A mostly helical surface that mixes acidic, basic and nonpolar side chains poses a double problem: a binder must cover the nonpolar groups while accommodating the charges beside them. Here that surface belongs to the starvation-inducible DNA-binding protein of Brevibacteriaceae, and the binder is an 85-residue miniprotein that approaches it with two helices.

Target sequence, possibly one domain of the protein: MTSATLAAQKETVATVAQLMNPMVAELSALSLVGKQAHWHVRGAAFLPVHEYLDTLVDDVREWADTVAERVIALGAPTDGRPAIASTAAASSYPEGYQTVEKTLDLIIDALDKIIALGREAQPALGEADPMSEDVMIEILRGLDKHRWFFDAQRG

Starting binder: MSEAERRAARIARLKPLFRAVQRISYPLKEQLDAAEMELMANPGGENAPEIEELIEELRVQIRPHKAIKKVLRRQLEAEFAAARQ

The predicted pose of the binder on its target:
Amino acid sequence: MTSATLAAQKETVATVAQLMNPMVAELSALSLVGKQAHWHVRGAAFLPVHEYLDTLVDDVREWADTVAERVIALGAPTDGRPAIASTAAASSYPEGYQTVEKTLDLIIDALDKIIALGREAQPALGEADPMSEDVMIEILRGLDKHRWFFDAQRG
Amino acid sequence: MSEAERRAARIARLKPLFRAVQRISYPLKEQLDAAEMELMANPGGENAPEIEELIEELRVQIRPHKAIKKVLRRQLEAEFAAARQ
């Protein structure tokens, strides 16, 4: 019992870290992409998009910290280095000015990638650690609301 | 019974309780999100006051589950921290 219980706990920690650490990279990358978009959006309706991108950046920075702290609290390391964030699916974003319409498309595409990753991880998180699943669900709810807001700007 | 065995038994009891609270609270949170988005889409709509009332009712229903999860989370985190030592 004692050996099997310790092995199960180590397996739980390893599983949570494997499933949650990619979210740290994706949310960190999105925070940088969000600022890039914020600086370069141009067009007639740019102001609401320009301002709301900072709301997105603030939230994804907080969520990256929440995910990272959960992994640390369980006793596993995470990786927040810029080199790791640069490998994230959400890290792709064109240089230079972008129209409002293109900015919205690009940000929604990035959000969709992160949402898909989190939803794919969620069932295994629930089996391994319901507290880590709870963190993921709260972040997914927030990402869904941001996606809705940007989509509504498209008209 | 060893301390490790007692700890394992506490963890085994606490996880299902946390899951049980989640099963109750998640459908409520889904309803809350839908109501909030409906209100944001049509803030001046005829049903806005009814939607605002539903939002408040859902928040009241969710609040005790949030409090229970906080207690259970604290207990589980303490057990995992002790197991690492």
């Amino acid at each position: 019992m004692t050996s099997a219980t310790l092995a199960a706990q180590k397996e739980t920690v390893a599983t949570v870290a494997q499933l949650m650490n990619p979210m740290v990279a994706e949310l960190s990358a999105l925070s940088l992409v969000g600022k890039q978009a914020h600086w370069h959006v141009r067009g007639a309706a740019f102001l609401p998009v320009h301002e709301y991108l900072d709301t997105l950046v603030d939230d994804v920075r907080e969520w990256a910290d929440t995910v990272a702290e959960r992994v640390i609290a369980l006793g596993a390391p995470t990786d927040g280095r810029p080199a790791i964030a640069s490998t994230a699916a959400a890290s792709s974003y064109p240089e230079g000015y972008q129209t409002v319409e293109k900015t919205l498309d690009l940000i929604i595409d990035a959000l969709d990638k992160i949402i898909a990753l989190g939803r794919e991880a969620q069932p295994a998180l629930g089996e391994a650690d319901p507290m880590s699943e709870d963190v993921m669900i709260e972040i997914l709810r927030g990402l869904d609301k941001h996606r809705w807001f940007f989509d509504a700007q498209r008209g | 019974m060893s301390e490790a065995e007692r700890r394992a038994a506490r963890i085994a009891r606490l996880k299902p309780l946390f899951r049980a609270v989640q099963r109750i609270s998640y459908p409520l949170k889904e309803q809350l999100d839908a109501a909030e988005m409906e209100l944001m889409a049509n803030p001046g709509g005829e049903n806005a006051p009814e939607i605002e009332e539903l939002i408040e009712e859902l928040r009241v229903q969710i609040r005790p589950h949030k409090a229970i999860k906080k207690v259970l989370r604290r207990q589980l985190e303490a057990e995992f921290a002790a197991a690492r030592q």

All structures and outcomes described here are computed from models of the interface, not measured. Each variant carries substitutions in the binder and is compared with the reference, the best design up to that point, which is initially the starting sequence.

D33P is predicted to bind far more weakly. In helix 1, D33 forms salt bridges with target R141 and K145, whereas the proline variant cannot be placed reliably on the target. Proline removes both the charge and a backbone NH that a helix uses for hydrogen bonding, and either loss could contribute.

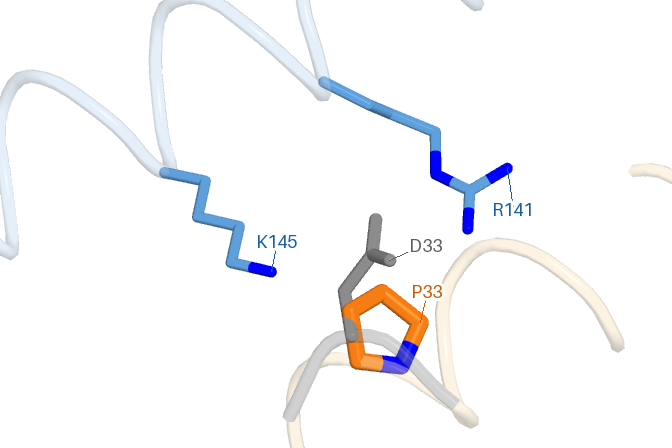
D33P beside target R141 and K145, with the old side chain in gray, the new one in orange and target residues in blue. Here and below, any dashes link polar atoms that lie close in one sampled model; the text follows the consensus of the predictions, so the two can differ.

E36S is predicted to be harmless. E36, a turn further along, also pairs with target K145, while the short serine makes no lasting contact. This salt bridge appears dispensable, perhaps because D33 still pairs with the same lysine. With no gain, the reference stands.

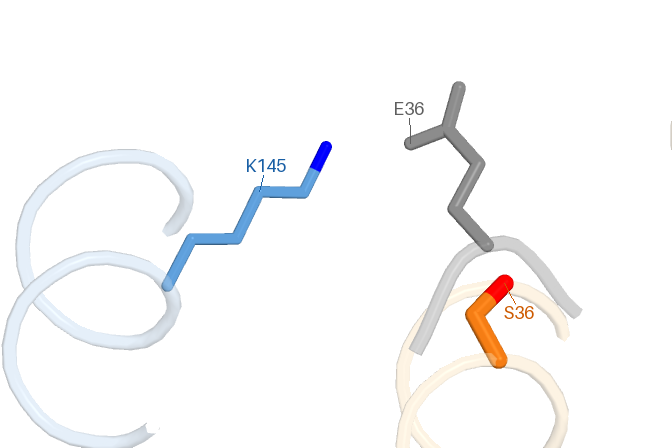
E36S beside target K145.

For F18K, the predicted effect is strongly negative. The F18 ring in helix 1 rests against target P130, M131 and D134, and with lysine there the model finds no dependable binding arrangement. A charged, flexible chain is probably a poor cover for proline and methionine, even with an aspartate nearby.

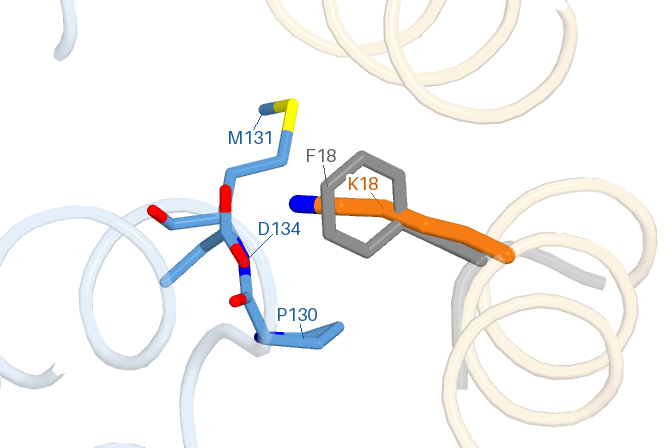
F18K laid onto the reference pose, with target P130, M131 and D134.

R19N leaves the score essentially unchanged. R19 hydrogen-bonds to the backbone of target G126 and E127 and lies against P130. The shorter asparagine keeps only the P130 contact, suggesting that those hydrogen bonds add little net benefit. Exposed polar groups can often be satisfied nearly as well by water.

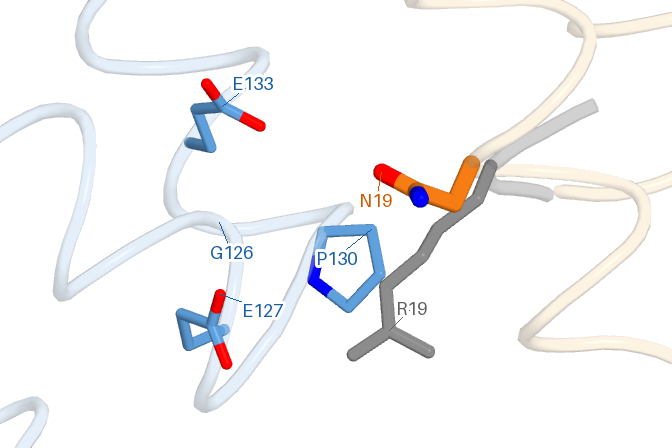
R19N with target G126, E127, P130 and E133.

L32V/E36K is expected to bind about as well as the reference. Binder L32 only grazes target R141, and valine has no persistent contact. K36 gives up the salt bridge to target K145 and just brushes W148. Binder D33 also loses K145, while R19 gains a salt bridge to target E127, so losses and gains may offset each other.

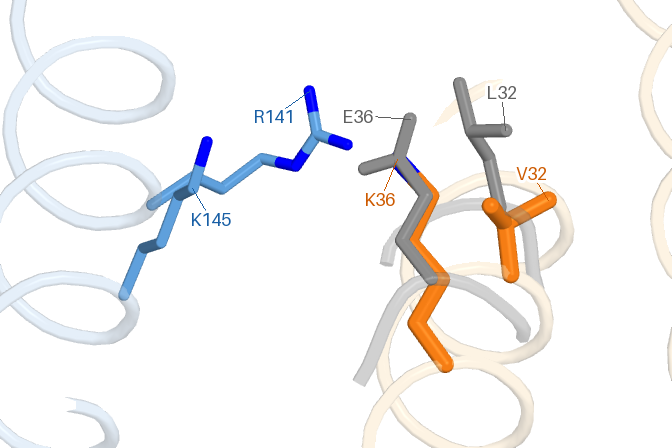
L32V/E36K with target R141 and K145.

M40I/E77L is inferior by the score. Like methionine, I40 in helix 1 lies against target W148 and F149. In helix 2, L77 exchanges a salt bridge with target R70 for packing against A73. The lost charge pair or the fit of the branched isoleucine could be responsible, but the two cannot be separated.

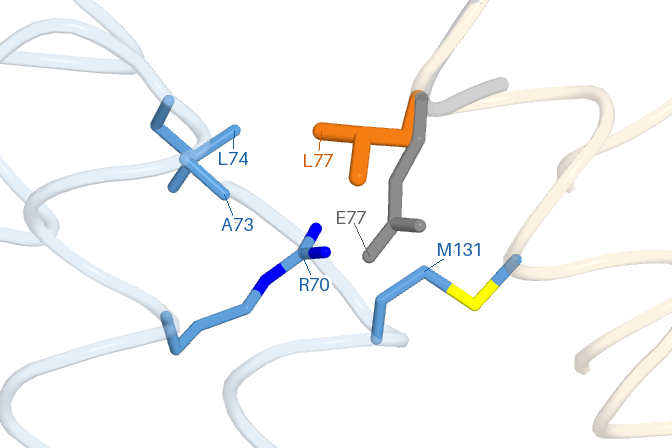
The E77L substitution with target R70, A73, L74 and M131.

R84Y has a neutral predicted effect. Near the end of helix 2, R84 hydrogen-bonds to the backbone of target A73 and L74 and touches G75. Tyrosine retains only the G75 contact, so these backbone hydrogen bonds also seem expendable.

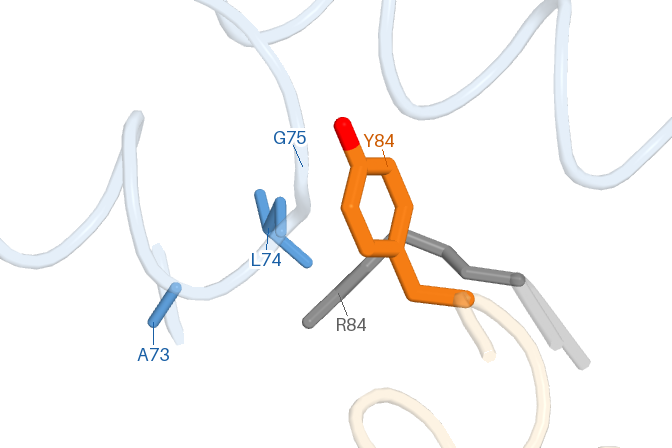
R84Y with target A73, L74 and G75.

F18H is expected to be a weaker binder. Histidine preserves the contacts with target M131 and D134 but loses P130. The penalty is smaller than with lysine, and together the two variants suggest that a ring helps here and that a large nonpolar ring fits best.

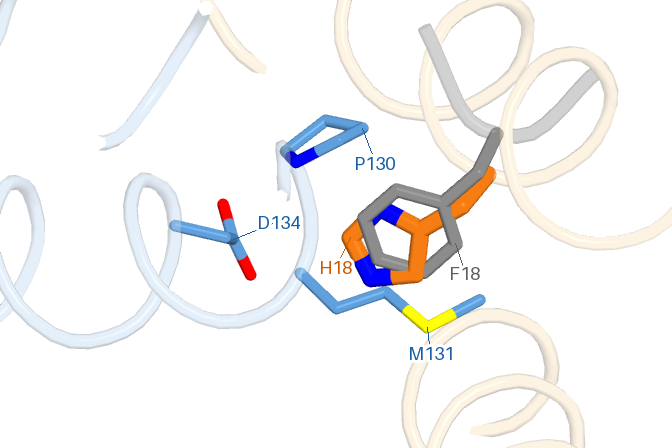
F18H with target P130, M131 and D134.

A4P makes no appreciable difference to the score. Binder A4 makes only glancing contact with target T2, and proline sits more closely against it. Proline is generally easier to accommodate at the beginning of a helix than in its middle, which may explain the contrast with D33P.

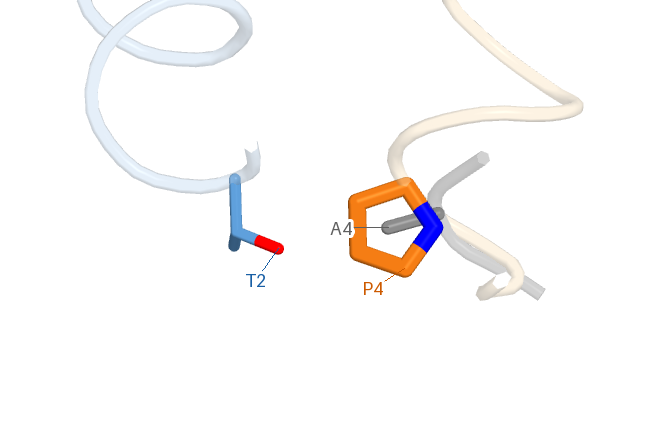
A4P beside target T2.

M40Y/E77K is predicted to be harmful. Y40 still meets target W148 and F149, while K77 loses the salt bridge to target R70 and finds no regular partner. Reversing a charge near arginine is a plausible cost. However, that bridge also disappears in the neutral E36S and R19N variants, so its loss alone is an incomplete explanation, and the bulkier tyrosine may share responsibility.

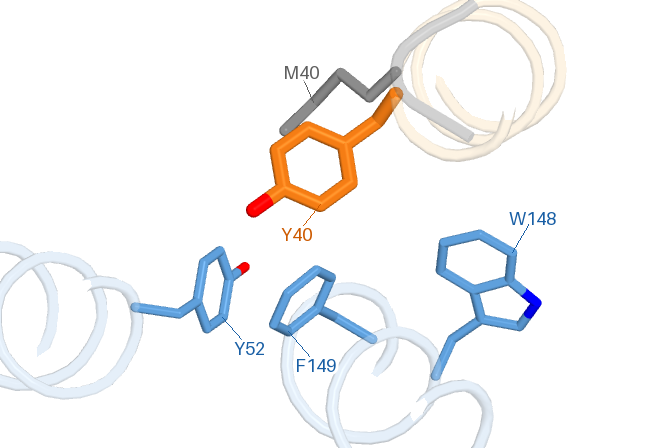
The M40Y substitution with target Y52, W148 and F149, the old binder laid onto the new pose.

With K69L, the design is predicted to bind more weakly. K69 in helix 2 both packs against target D134 and forms a salt bridge with it, whereas leucine scarcely reaches it. Because binder F18 also lies against this aspartate, limiting its access to water, a countercharge may be especially useful here.

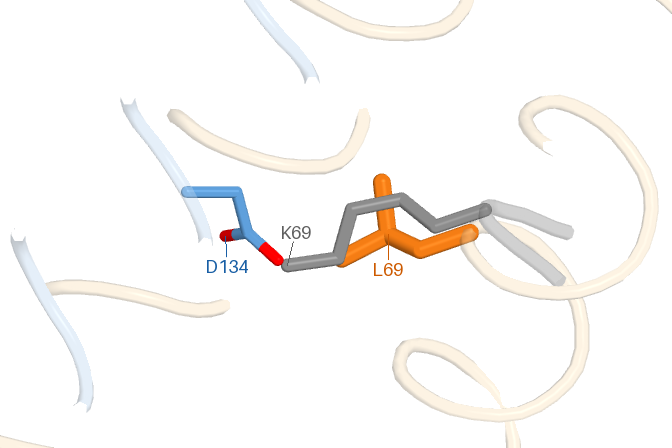
K69L beside target D134.

R19Y/K29R is far inferior by the score and yields no trustworthy model of the complex. In the reference, R19 contacts target G126, E127 and P130, while K29 pairs with target E138 and lies against the like-charged R141. Position 19 tolerates asparagine, but that says little about a bulky ring, and arginine at 29 might crowd R141. Either substitution could be the cause.

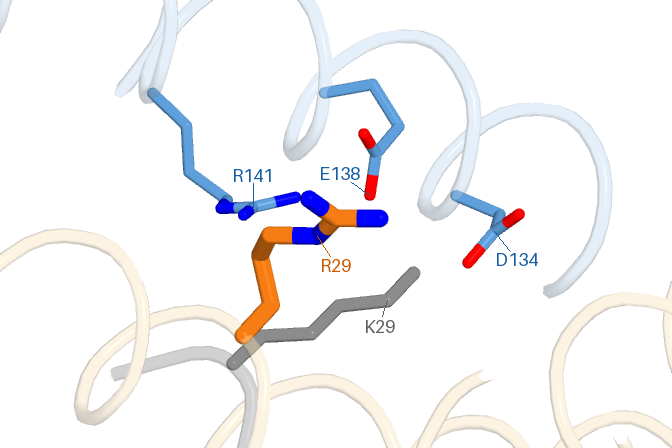
The K29R substitution laid onto the reference pose, with target D134, E138 and R141.

The predicted effect of D33N/E77D is negative. Neutral N33 makes only marginal contact with target R141 and K145, in place of the aspartate's salt bridges, while D77 preserves the pairing with target R70. The contacts point toward the lost charge at 33, although this variant does not isolate it.

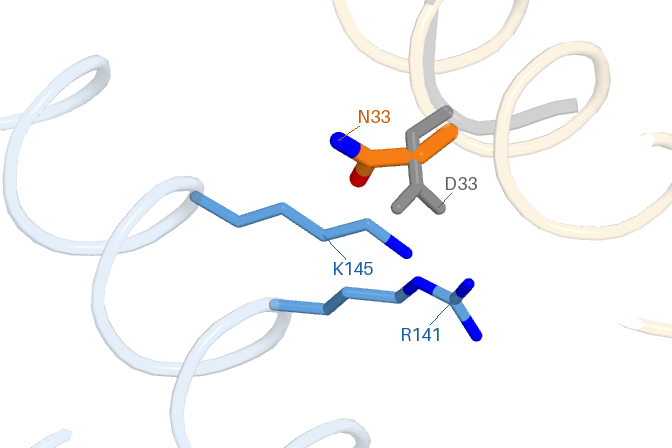
The D33N substitution with target R141 and K145.

A4D is superior by the score and becomes the reference. D4 packs against target T2, which alanine hardly reaches, and binder M37 gains contact with target K145. Since proline also packs against T2 without benefit, that contact does not explain the gain. Aspartate near the start of a helix can interact favorably with the helix dipole, which is one possible reason.

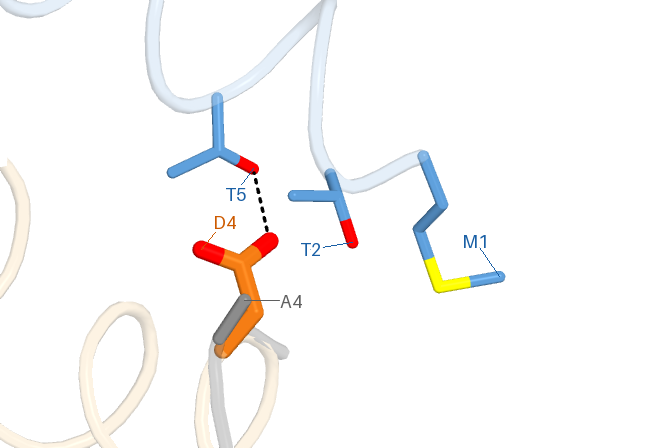
A4D with target M1, T2 and T5.

D33G, made on this A4D background, is expected to be a weaker binder. Glycine loses the salt bridges to target R141 and K145 and only skims R141. The binder shifts, with E5 and A8 gaining contacts at target T2 and T5 while K29 loses its packing against target E138 and R141. Every replacement at 33 removes the charge and appears in an inferior variant, although glycine may also loosen the helix.

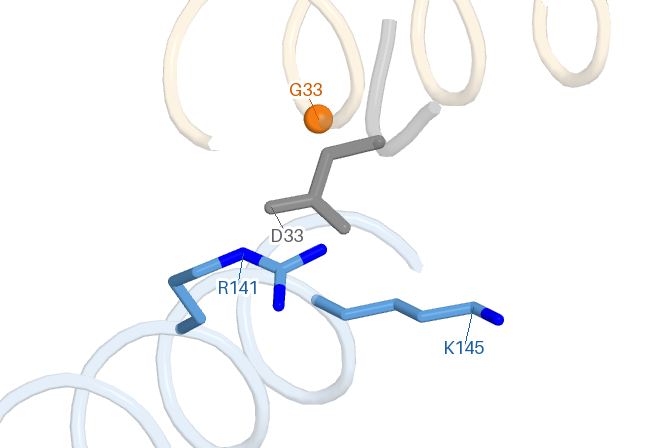
D33G with target R141 and K145.

Q22F/Y26R is predicted to be very harmful, and its position on the target is unresolved. In helix 1 of the reference, Q22 hydrogen-bonds to target D134 and the backbone of P130, while Y26 hydrogen-bonds to D134 and covers I137. A rigid ring may not fit at 22, or arginine may replace the tyrosine ring poorly; the pair leaves both possibilities open.

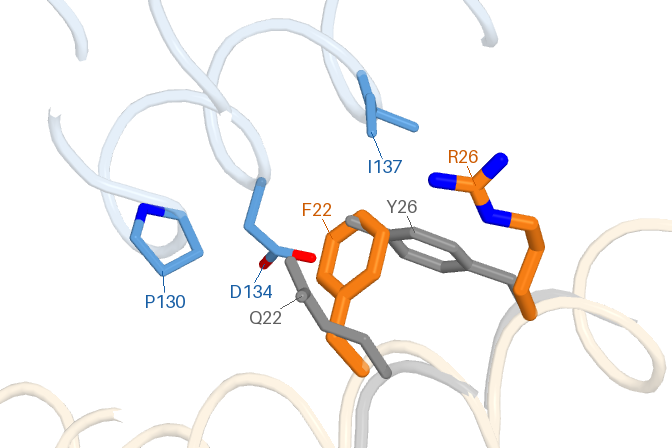
Q22F/Y26R laid onto the reference pose, with target P130, D134 and I137.

Q22M is predicted to bind far more tightly and is carried forward with A4D. Methionine gives up the glutamine's hydrogen bonds and instead packs against target P130, E133 and D134. Binder Y26 gains hydrogen bonds to target E138 and the D134 backbone, along with packing against E138. A flexible nonpolar chain apparently suits this space better than an amide, since it can rest on proline and on the carbon portions of the acidic residues while tyrosine supplies hydrogen bonds.

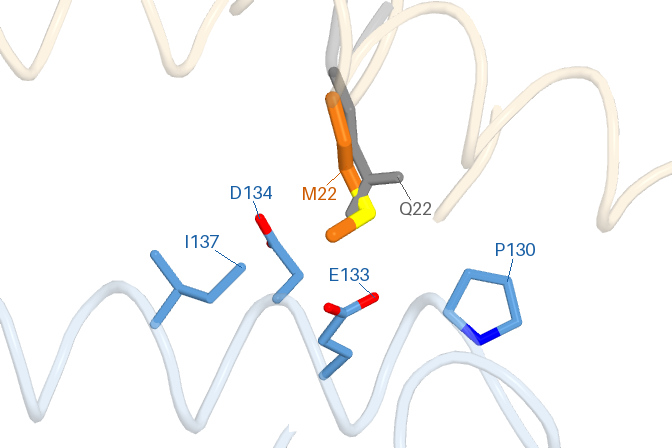
Q22M with target P130, E133, D134 and I137.

K15N/L76N is predicted to be helpful, and both substitutions are kept. In helix 1, N15 loses the lysine's hydrogen bond to the backbone of target A128 but stays against P130. In helix 2, N76 preserves the leucine's contact with target M131 and adds a hydrogen bond to R70, while binder E77 regains its salt bridge to that arginine. Better polar pairing around R70 is a reasonable explanation, but neither substitution is tested alone.

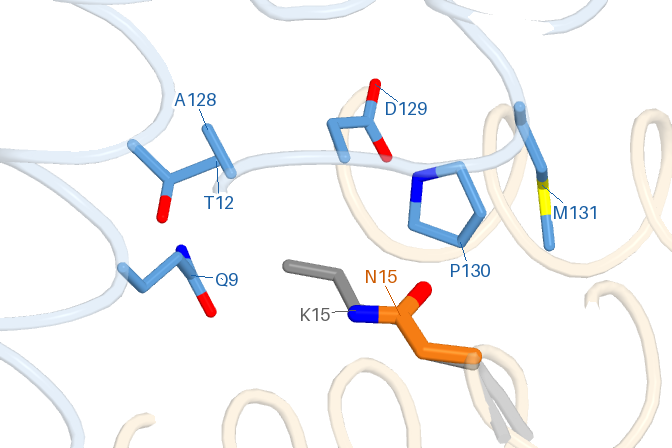
The K15N substitution with target Q9, T12, A128, D129, P130 and M131.

The best design overall is therefore A4D/K15N/Q22M/L76N. It is far superior to the starting design by the score, and its interface is modelled with confidence.

Final binder: MSEDERRAARIARLNPLFRAVMRISYPLKEQLDAAEMELMANPGGENAPEIEELIEELRVQIRPHKAIKKVLRRQNEAEFAAARQ

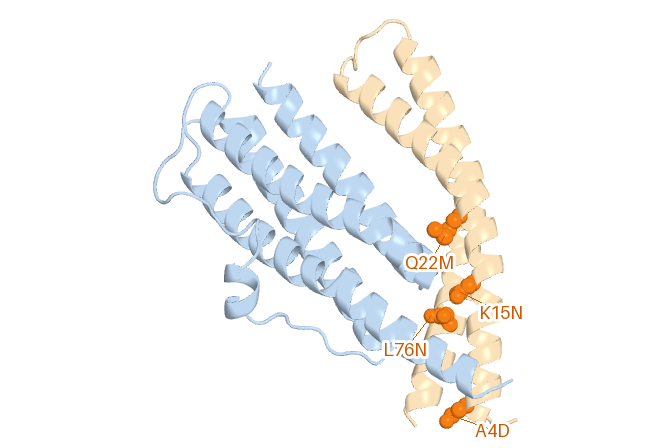
The final complex, with the target in pale blue, the binder in pale orange and side chains that differ from the start as orange spheres.

For this target, the predictions favor nonpolar packing around P130 and M131, provided by an aromatic ring at binder position 18 and a flexible methionine at 22. They also favor specific charge partners: lysine at 69 for target D134, and aspartate at 33 for target R141 and K145. Aspartate at binder position 4 helps for less certain reasons.

The favored design also uses binder Y26 and K29 around target D134 to R141, M40 against target W148, and N76 and E77 at target R70, although none of these is tested singly. Binder positions 19, 36 and 84 tolerate losing their polar contacts. The predictions argue against a polar or charged residue at 18, removing the charge at 33 or 69, and placing proline or glycine at 33 in the body of the helix.